Biochemist: The target is CTP pyrophosphohydrolase: MLKMIDVVAAIIEQDGQILLAQRPPHADQPGMWEFAGGKVEPGENQPQALARELQEEMGIIARPACYIASHQREVSGRRIHLHAWWVPHFQGTPLAHYHTQLRWCLPTEALALDLAPADIPLLHAFIAQRPTLSVR

The starting minibinder is: QSRDERTAEKAGRIPALAEEMVGQIPGFTPEERREAAAEIRETLEVMLRLGKQLPPEQRRQVERDAARVLRELEEVLRANQ

In silico complex, binder last:
């Protein structure tokens, strides 16, 4: 059986735009765009892991509001389970501590970015759910 | 992978997303339907913009797909007033 590794991803929203992050030149899939996040560590739940990752990678204080979707894929004998959370509120200004650059864009405009393959279904799920999120 | 191939892949994924969104409309409140309709139209505008970067035959296919989804949207909105 393949070991399951949980990874969290943040769909950070401000003023109708979402934050995309460009992968650095030396990472896997360099130059592709993604939702910021990382592995869930022992002793964390997913919101805790996401808050820690956003502080580390962008210097913001944030709490996820609700779960959007997940996507699974197999990589090197491991099954990666990627979980997307909506983050409509945060304190601070996101800075690119890890990524090459950050970009605010409309969710629909993100469809035209060269997204990392695993992030495409997460964006699609967010766009499809957005009408119900917008009226909350 | 060439620039045209990447653009075609991005444009080619959008009809399924837009159709899924249209399919959700009967279950939405009136306000959610208005938001969904706006989002679907914007999604299709991105699809058409990508299509303008493609060779003529592929661009025409993108245009046909966008027109088809727009007709479906209008029919569903009419049926669910």
């Amino acid at each position: 059986m393949l070991k399951m590794i949980d990874v969290v991803a943040a769909i950070i929203e401000q003023d109708g735009q979402i934050l995309l992050a460009q992968r650095p030149p030396h990472a896997d899939q360099p130059g592709m765009w993604e939702f910021a996040g990382g592995k869930v560590e022992p002793g964390e739940n997913q919101p805790q892991a996401l808050a820690r990752e956003l502080q580390e990678e962008m210097g913001i204080i944030a709490r996820p509001a609700c779960y959007i979707a997940s996507h699974q894929r197999e990589v090197s004998g491991r099954r990666i389970h990627l979980h997307a959370w909506w983050v409509p509120h945060f304190q601070g200004t996101p800075l690119a501590h890890y990524h090459t650059q950050l970009r605010w864009c409309l969710p629909t405009e993100a469809l035209a970015l060269d997204l990392a393959p695993a992030d495409i279904p997460l964006l699609h799920a967010f766009i499809a759910q957005r009408p119900t999120l917008s009226v909350r | 992978q060439s620039r045209d191939e990447r653009t075609a892949e991005k444009a080619g994924r959008i009809p399924a997303l837009a159709e899924e969104m249209v399919g959700q409309i009967p279950g939405f409140t009136p306000e959610e339907r208005r938001e969904a309709a706006a989002e679907i139209r914007e999604t299709l505008e991105v699809m058409l913009r990508l299509g303008k970067q493609l060779p003529p035959e592929q661009r025409r296919q993108v245009e046909r797909d966008a027109a088809r989804v727009l007709r479906e949207l209008e029919e569903v909105l009419r049926a669910n007033q």

Structural biologist: All structures and binding changes here are computed predictions, unconfirmed by measurement.

Biochemist: In what direction, if any, would E39I/T43I move binding?

Structural biologist: Sharply downward, by prediction. In binder helix 2, E39 forms a salt bridge with target R130 and lies against target I127, while T43 only grazes the surface. The variant has no reliable docked arrangement. Losing the charge pair may be responsible, but the two mutations aren't separated.

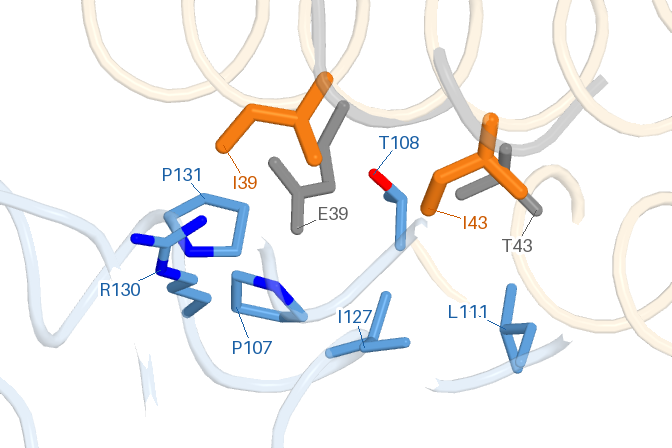
E39I/T43I is overlaid on the parent pose near target T108, L111, I127 and R130, with old side chains gray, new ones orange and target residues blue. Dashes in these pictures mark polar contacts in a single prediction; a bond that most other predictions lack is treated as absent in the text.

Biochemist: Is E32I/R49Y a gain-of-affinity change?

Structural biologist: No, predicted affinity falls steeply. Binder E32 rests against target T132 and V135, and binder R49 pairs with target E109. Tyrosine cannot supply that positive charge, a possible cost, although the variant's own contacts are uncertain.

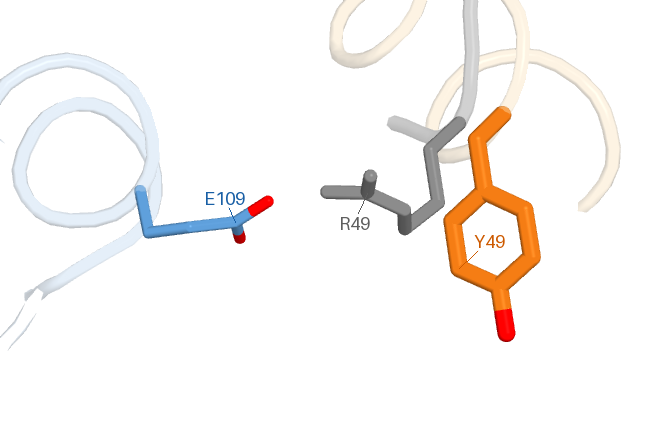
R49Y is overlaid on the parent pose beside target E109.

Biochemist: Evaluate R6Y/E32T: better binder, worse binder, or equivalent?

Structural biologist: A much worse binder in the model, with no dependable placement. Binder R6 only brushes target D114, but tyrosine may forfeit some electrostatic attraction. Threonine at binder position 32 may also be too short to reach target T132 and V135.

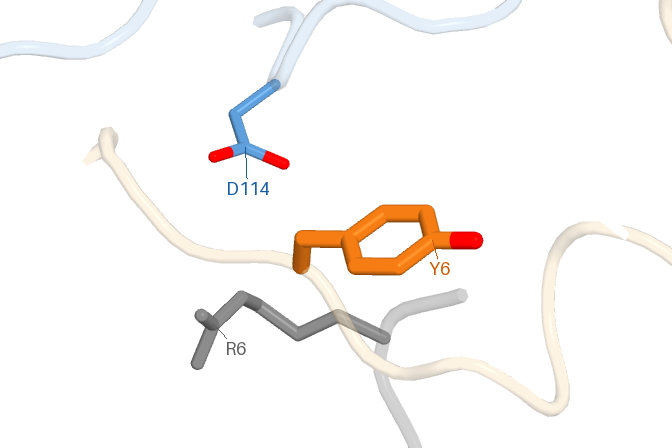
R6Y is superimposed on the parent pose near target D114.

Biochemist: Does E57A/V69I sacrifice binding strength?

Structural biologist: No, predicted strength improves greatly, and this becomes the parent sequence. Both positions lie in binder helix 3 and make no persistent target contact before or after. Elsewhere, binder K10 now nestles against its salt-bridge partner, target D114. An indirect effect on the fold is possible, but the contacts don't explain so large a gain.

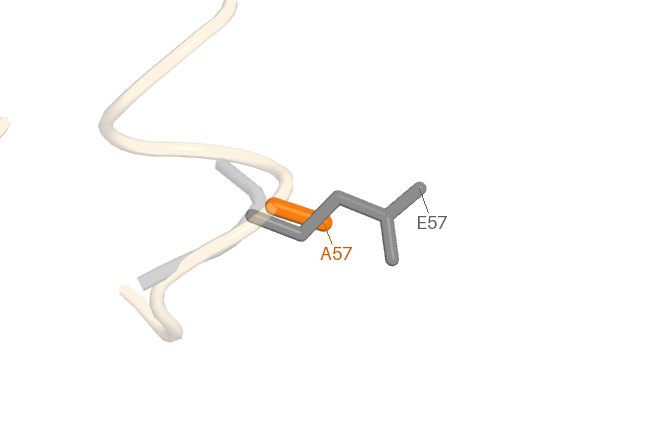
E57A is shown with no target residue near enough to draw.

Biochemist: Could L17S/M21Y boost binding?

Structural biologist: No, it is expected to reduce binding severely. In binder helix 1, L17 sits against target L111, H124 and I127, and M21 against target I127 and A128. The variant cannot be placed reliably. Small, polar serine probably covers this largely hydrophobic patch poorly, and tyrosine may crowd it.

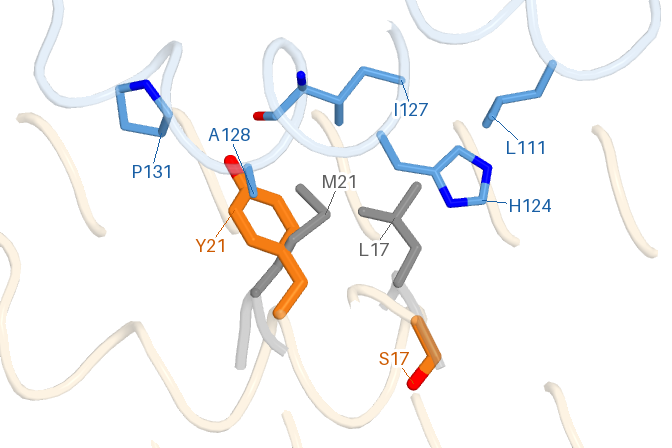
L17S/M21Y is overlaid on the parent pose near target L111, H124, I127 and A128.

Biochemist: Does K10F/E35G disrupt association with the target?

Structural biologist: Yes, modelled association is badly disrupted, leaving no clear binding geometry. Binder K10 hydrogen-bonds to the backbone of target A112 and pairs with target D114; a phenylalanine side chain can do neither. Glycine also removes the binder side chain resting on target P131 and may loosen helix 2.

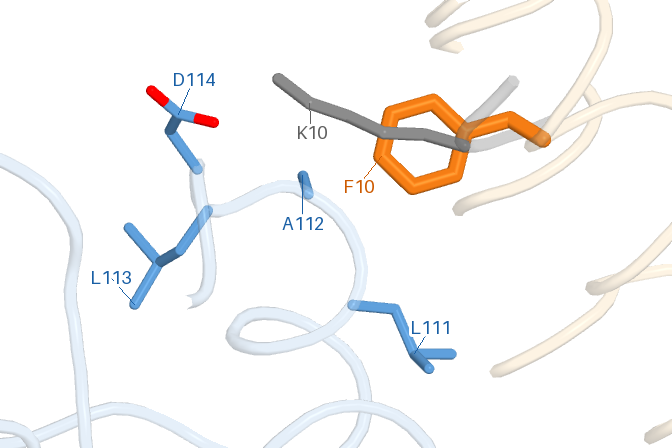
K10F is shown with target L111, A112, L113 and D114.

Biochemist: Which way, if any, would L17F/M21F move binding?

Structural biologist: Far downward, the prediction says. Both binder positions stay hydrophobic, yet no convincing fit emerges. The patch around target L111, I127 and A128 may suit the shapes of leucine and methionine better than two rigid rings.

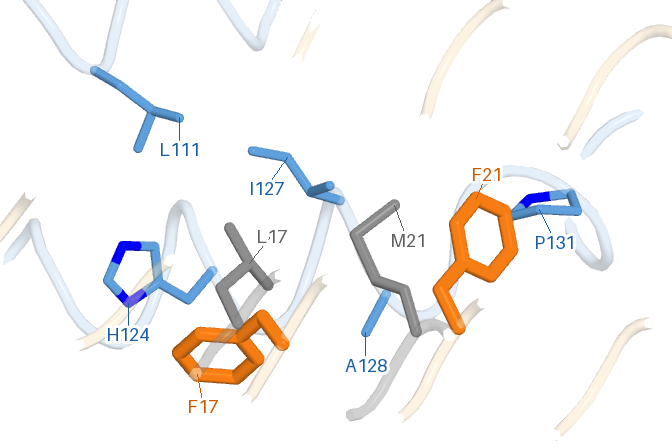
L17F/M21F is shown with target L111, H124, I127 and A128.

Biochemist: Does F28D/E32Q bring a gain in affinity?

Structural biologist: No, computed affinity drops heavily, and the docking is uncertain. F28, in a binder loop, leans on target P131 and T132, and binder E32 also meets that threonine. Trading a broad ring for a small carboxylate plausibly spoils the packing against proline, though E32Q may contribute.

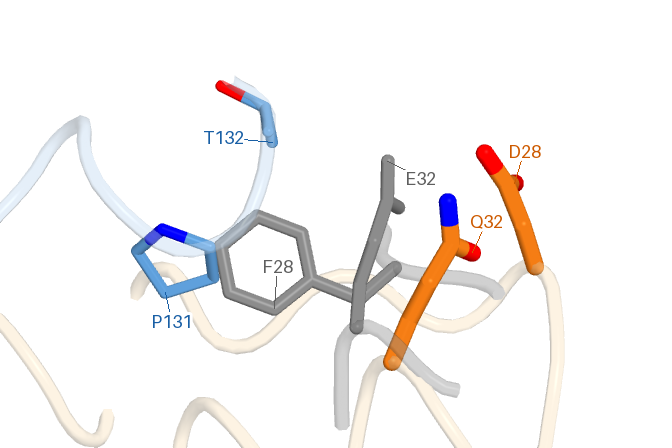
F28D/E32Q is superimposed on the parent pose beside target P131 and T132.

Biochemist: How does E39I/V46E compare: better, worse, or equivalent?

Structural biologist: Much worse by prediction, with no trustworthy bound position. The binder again gives up its salt bridge to target R130. Binder V46, which touches target T108, also becomes an acid that target E109 might repel.

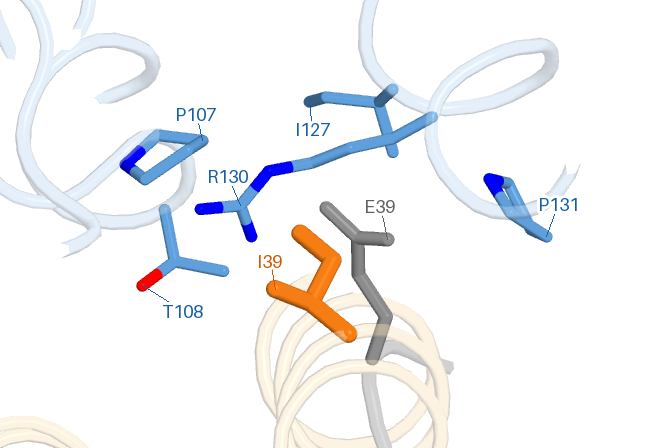
E39I is shown with target T108, I127, R130 and P131.

Biochemist: Does E20I/E42H cost binding strength?

Structural biologist: Yes, a great deal of predicted strength is lost. Binder position 20 skims target A128 either way. Binder E42 touches target T108, whereas H42 contacts and hydrogen-bonds to both target T108 and E109. Binder Q24 also gains a hydrogen bond to the backbone of target A128. However, binder K10, M21 and F28 lose their packing against target D114, A128 and T132, respectively, which may outweigh the new bonds.

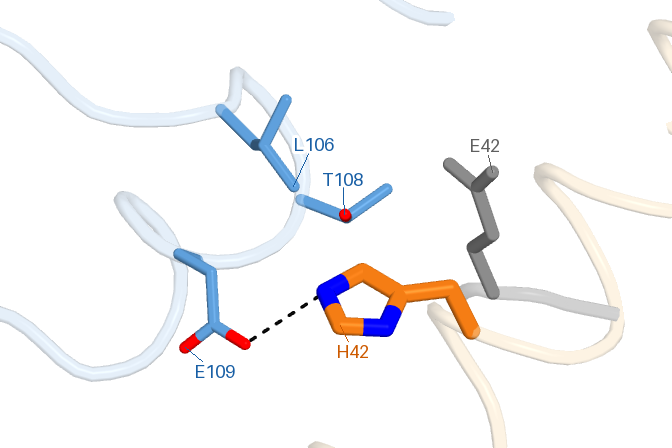
E42H is shown with target L106, T108 and E109.

Biochemist: Could R6N/M21S strengthen the binder's hold?

Structural biologist: No, the model weakens it markedly and leaves the new contacts unresolved. In the current parent sequence, R6 forms a salt bridge with target D114, which neutral asparagine cannot keep. Serine at binder position 21 probably falls short of target I127 and A128.

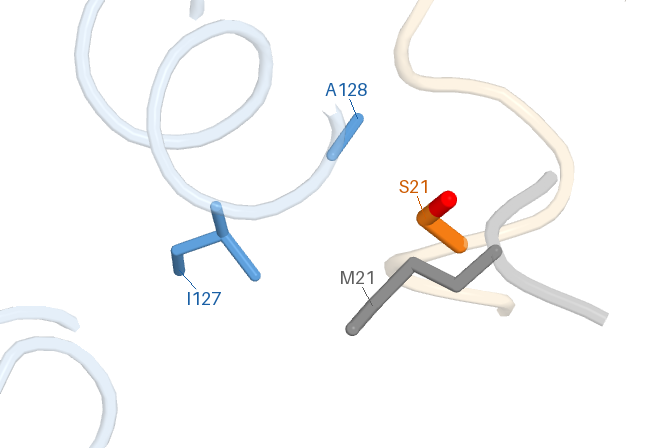
M21S is shown beside target I127 and A128.

Biochemist: Does I14E/E39G interfere with association?

Structural biologist: Yes, predicted association suffers greatly, and no reliable complex emerges. Binder I14 lies against target L111, where a charge is presumably costly to bury. Glycine at binder position 39 removes the side chain that meets target I127 and pairs with target R130. Either could account for the loss.

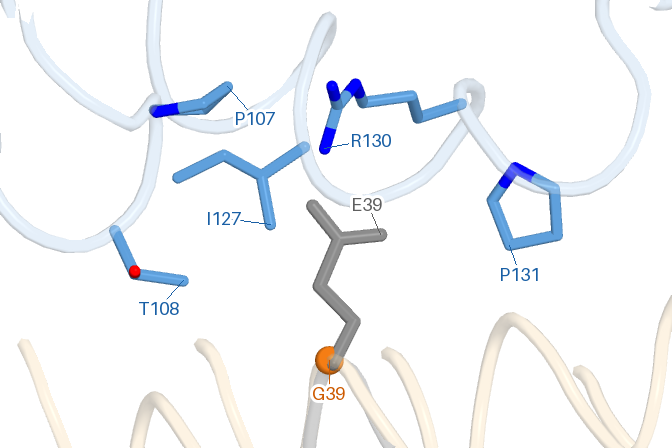
E39G is overlaid on the parent pose near target I127, R130 and P131.

Biochemist: In what direction, if any, would I25V/E35R shift binding?

Structural biologist: Upward, by prediction, and this becomes the parent sequence. Binder position 25 has no lasting target contact with either residue. Binder R35 keeps the packing that glutamate makes against target P131 and adds a hydrogen bond to its backbone. Arginine's reach and hydrogen-bond donors suit a backbone carbonyl, which may explain the gain, though I25V could share the credit.

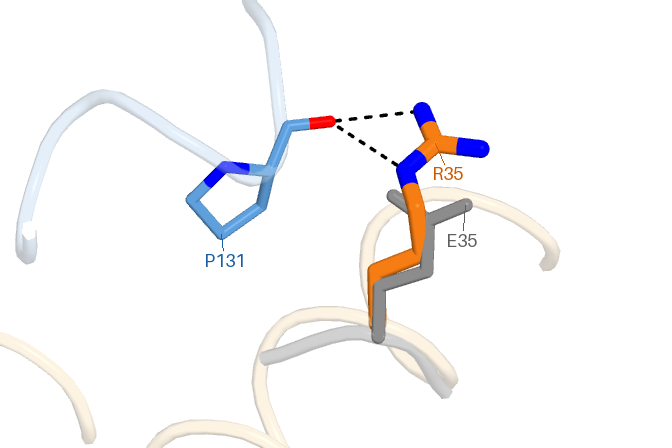
E35R is shown beside target P131.

Biochemist: Is A11L/M47F a gain-of-affinity variant?

Structural biologist: No, modelled affinity is much lower. Neither binder position, in helices 1 and 2 respectively, consistently touches the target before or after, yet binder K10 loses its packing against target D114. The bulkier side chains might shift the helices, but the contacts alone leave the size of the drop unexplained.

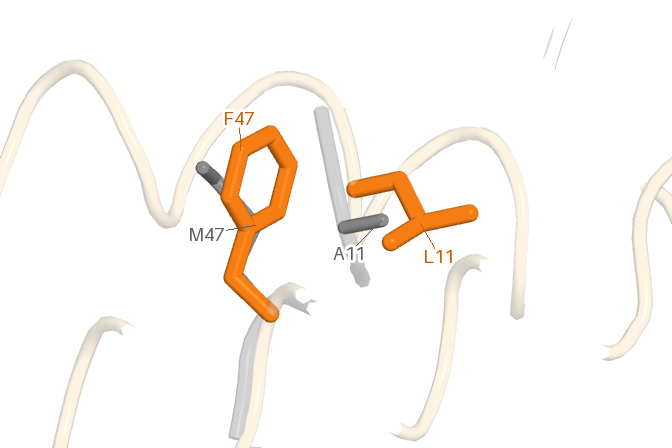
A11L/M47F is shown with no target residue near enough to draw.

Biochemist: Evaluate R13P/L17M: better, worse, or equivalent?

Structural biologist: A far worse binder computationally, with its placement in doubt. Binder R13 rests on target I120, and proline there probably distorts helix 1. Methionine at binder position 17 may also miss leucine's fit against target L111, H124 and I127, although the accompanying proline obscures its effect.

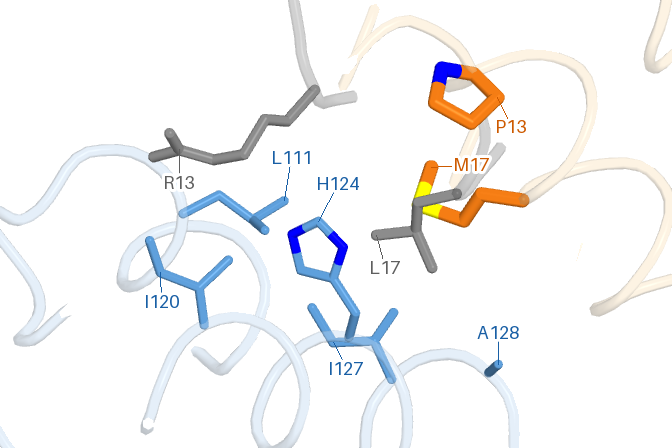
R13P/L17M is overlaid on the parent pose near target L111, I120, H124 and I127.

Biochemist: Does I14K/E20I sacrifice binding strength?

Structural biologist: Yes, expected strength falls sharply, with no dependable bound arrangement. Binder E20 scarcely reaches target A128, while binder I14 makes a hydrophobic contact with target L111. Variants with either charge at position 14 fare poorly, suggesting a nonpolar preference, though each carries a second mutation.

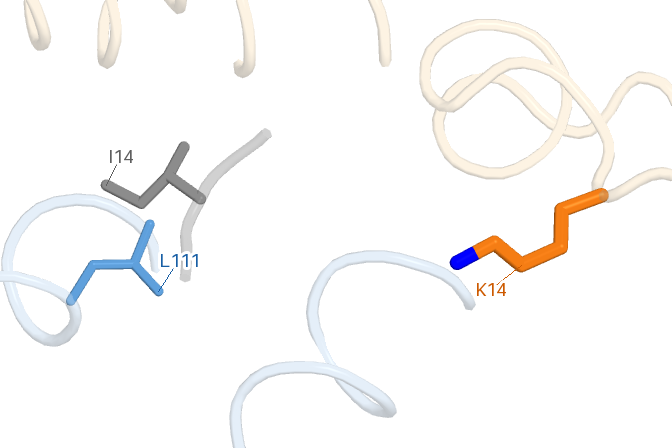
I14K is superimposed on the parent pose beside target L111.

Biochemist: Which design comes out best overall?

Structural biologist: The one carrying I25V/E35R/E57A/V69I, which has a confidently modelled interface and is predicted to bind far better than the start: QSRDERTAEKAGRIPALAEEMVGQVPGFTPEERRRAAAEIRETLEVMLRLGKQLPPAQRRQVERDAARILRELEEVLRANQ

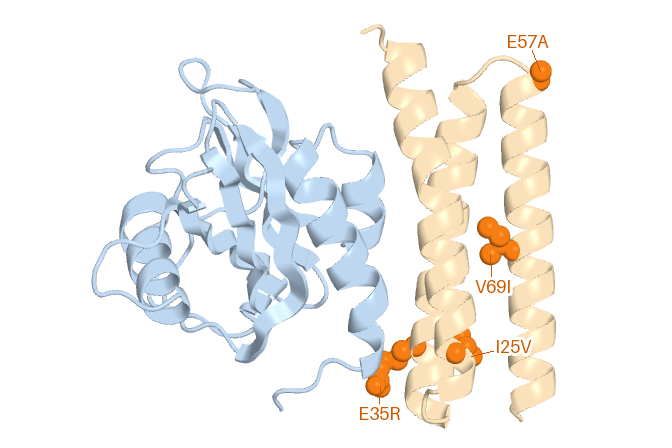
The final complex shows the target in pale blue and the binder in pale orange, with the I25V/E35R/E57A/V69I side chains as orange spheres.

Biochemist: What does this target want from a binder?

Structural biologist: The predictions favor a nonpolar, non-aromatic center, with binder I14, L17 and M21 covering target L111, H124, I127 and A128. Nearby, binder R13 lies against target I120, binder F28 against target P131 and T132, and binder E42 and V46 against target T108. Complementary charges flank the center: positive binder R6 and K10 for target D114, and negative binder E39 for target R130. Binder K10 and R35 provide long hydrogen-bond donors for the target backbone at A112 and P131. Away from the interface, binder A57 and I69 are favored together.

Because the mutations come in pairs, preferences at single positions remain inferences. In the binder, the predictions argue against charge at 14, serine or aromatic rings at 17 and 21, an acid at 28, added bulk at 11 and 47, and proline or glycine in the contacting helices. They also favor keeping the flanking salt bridges and not trading existing packing for extra hydrogen bonds.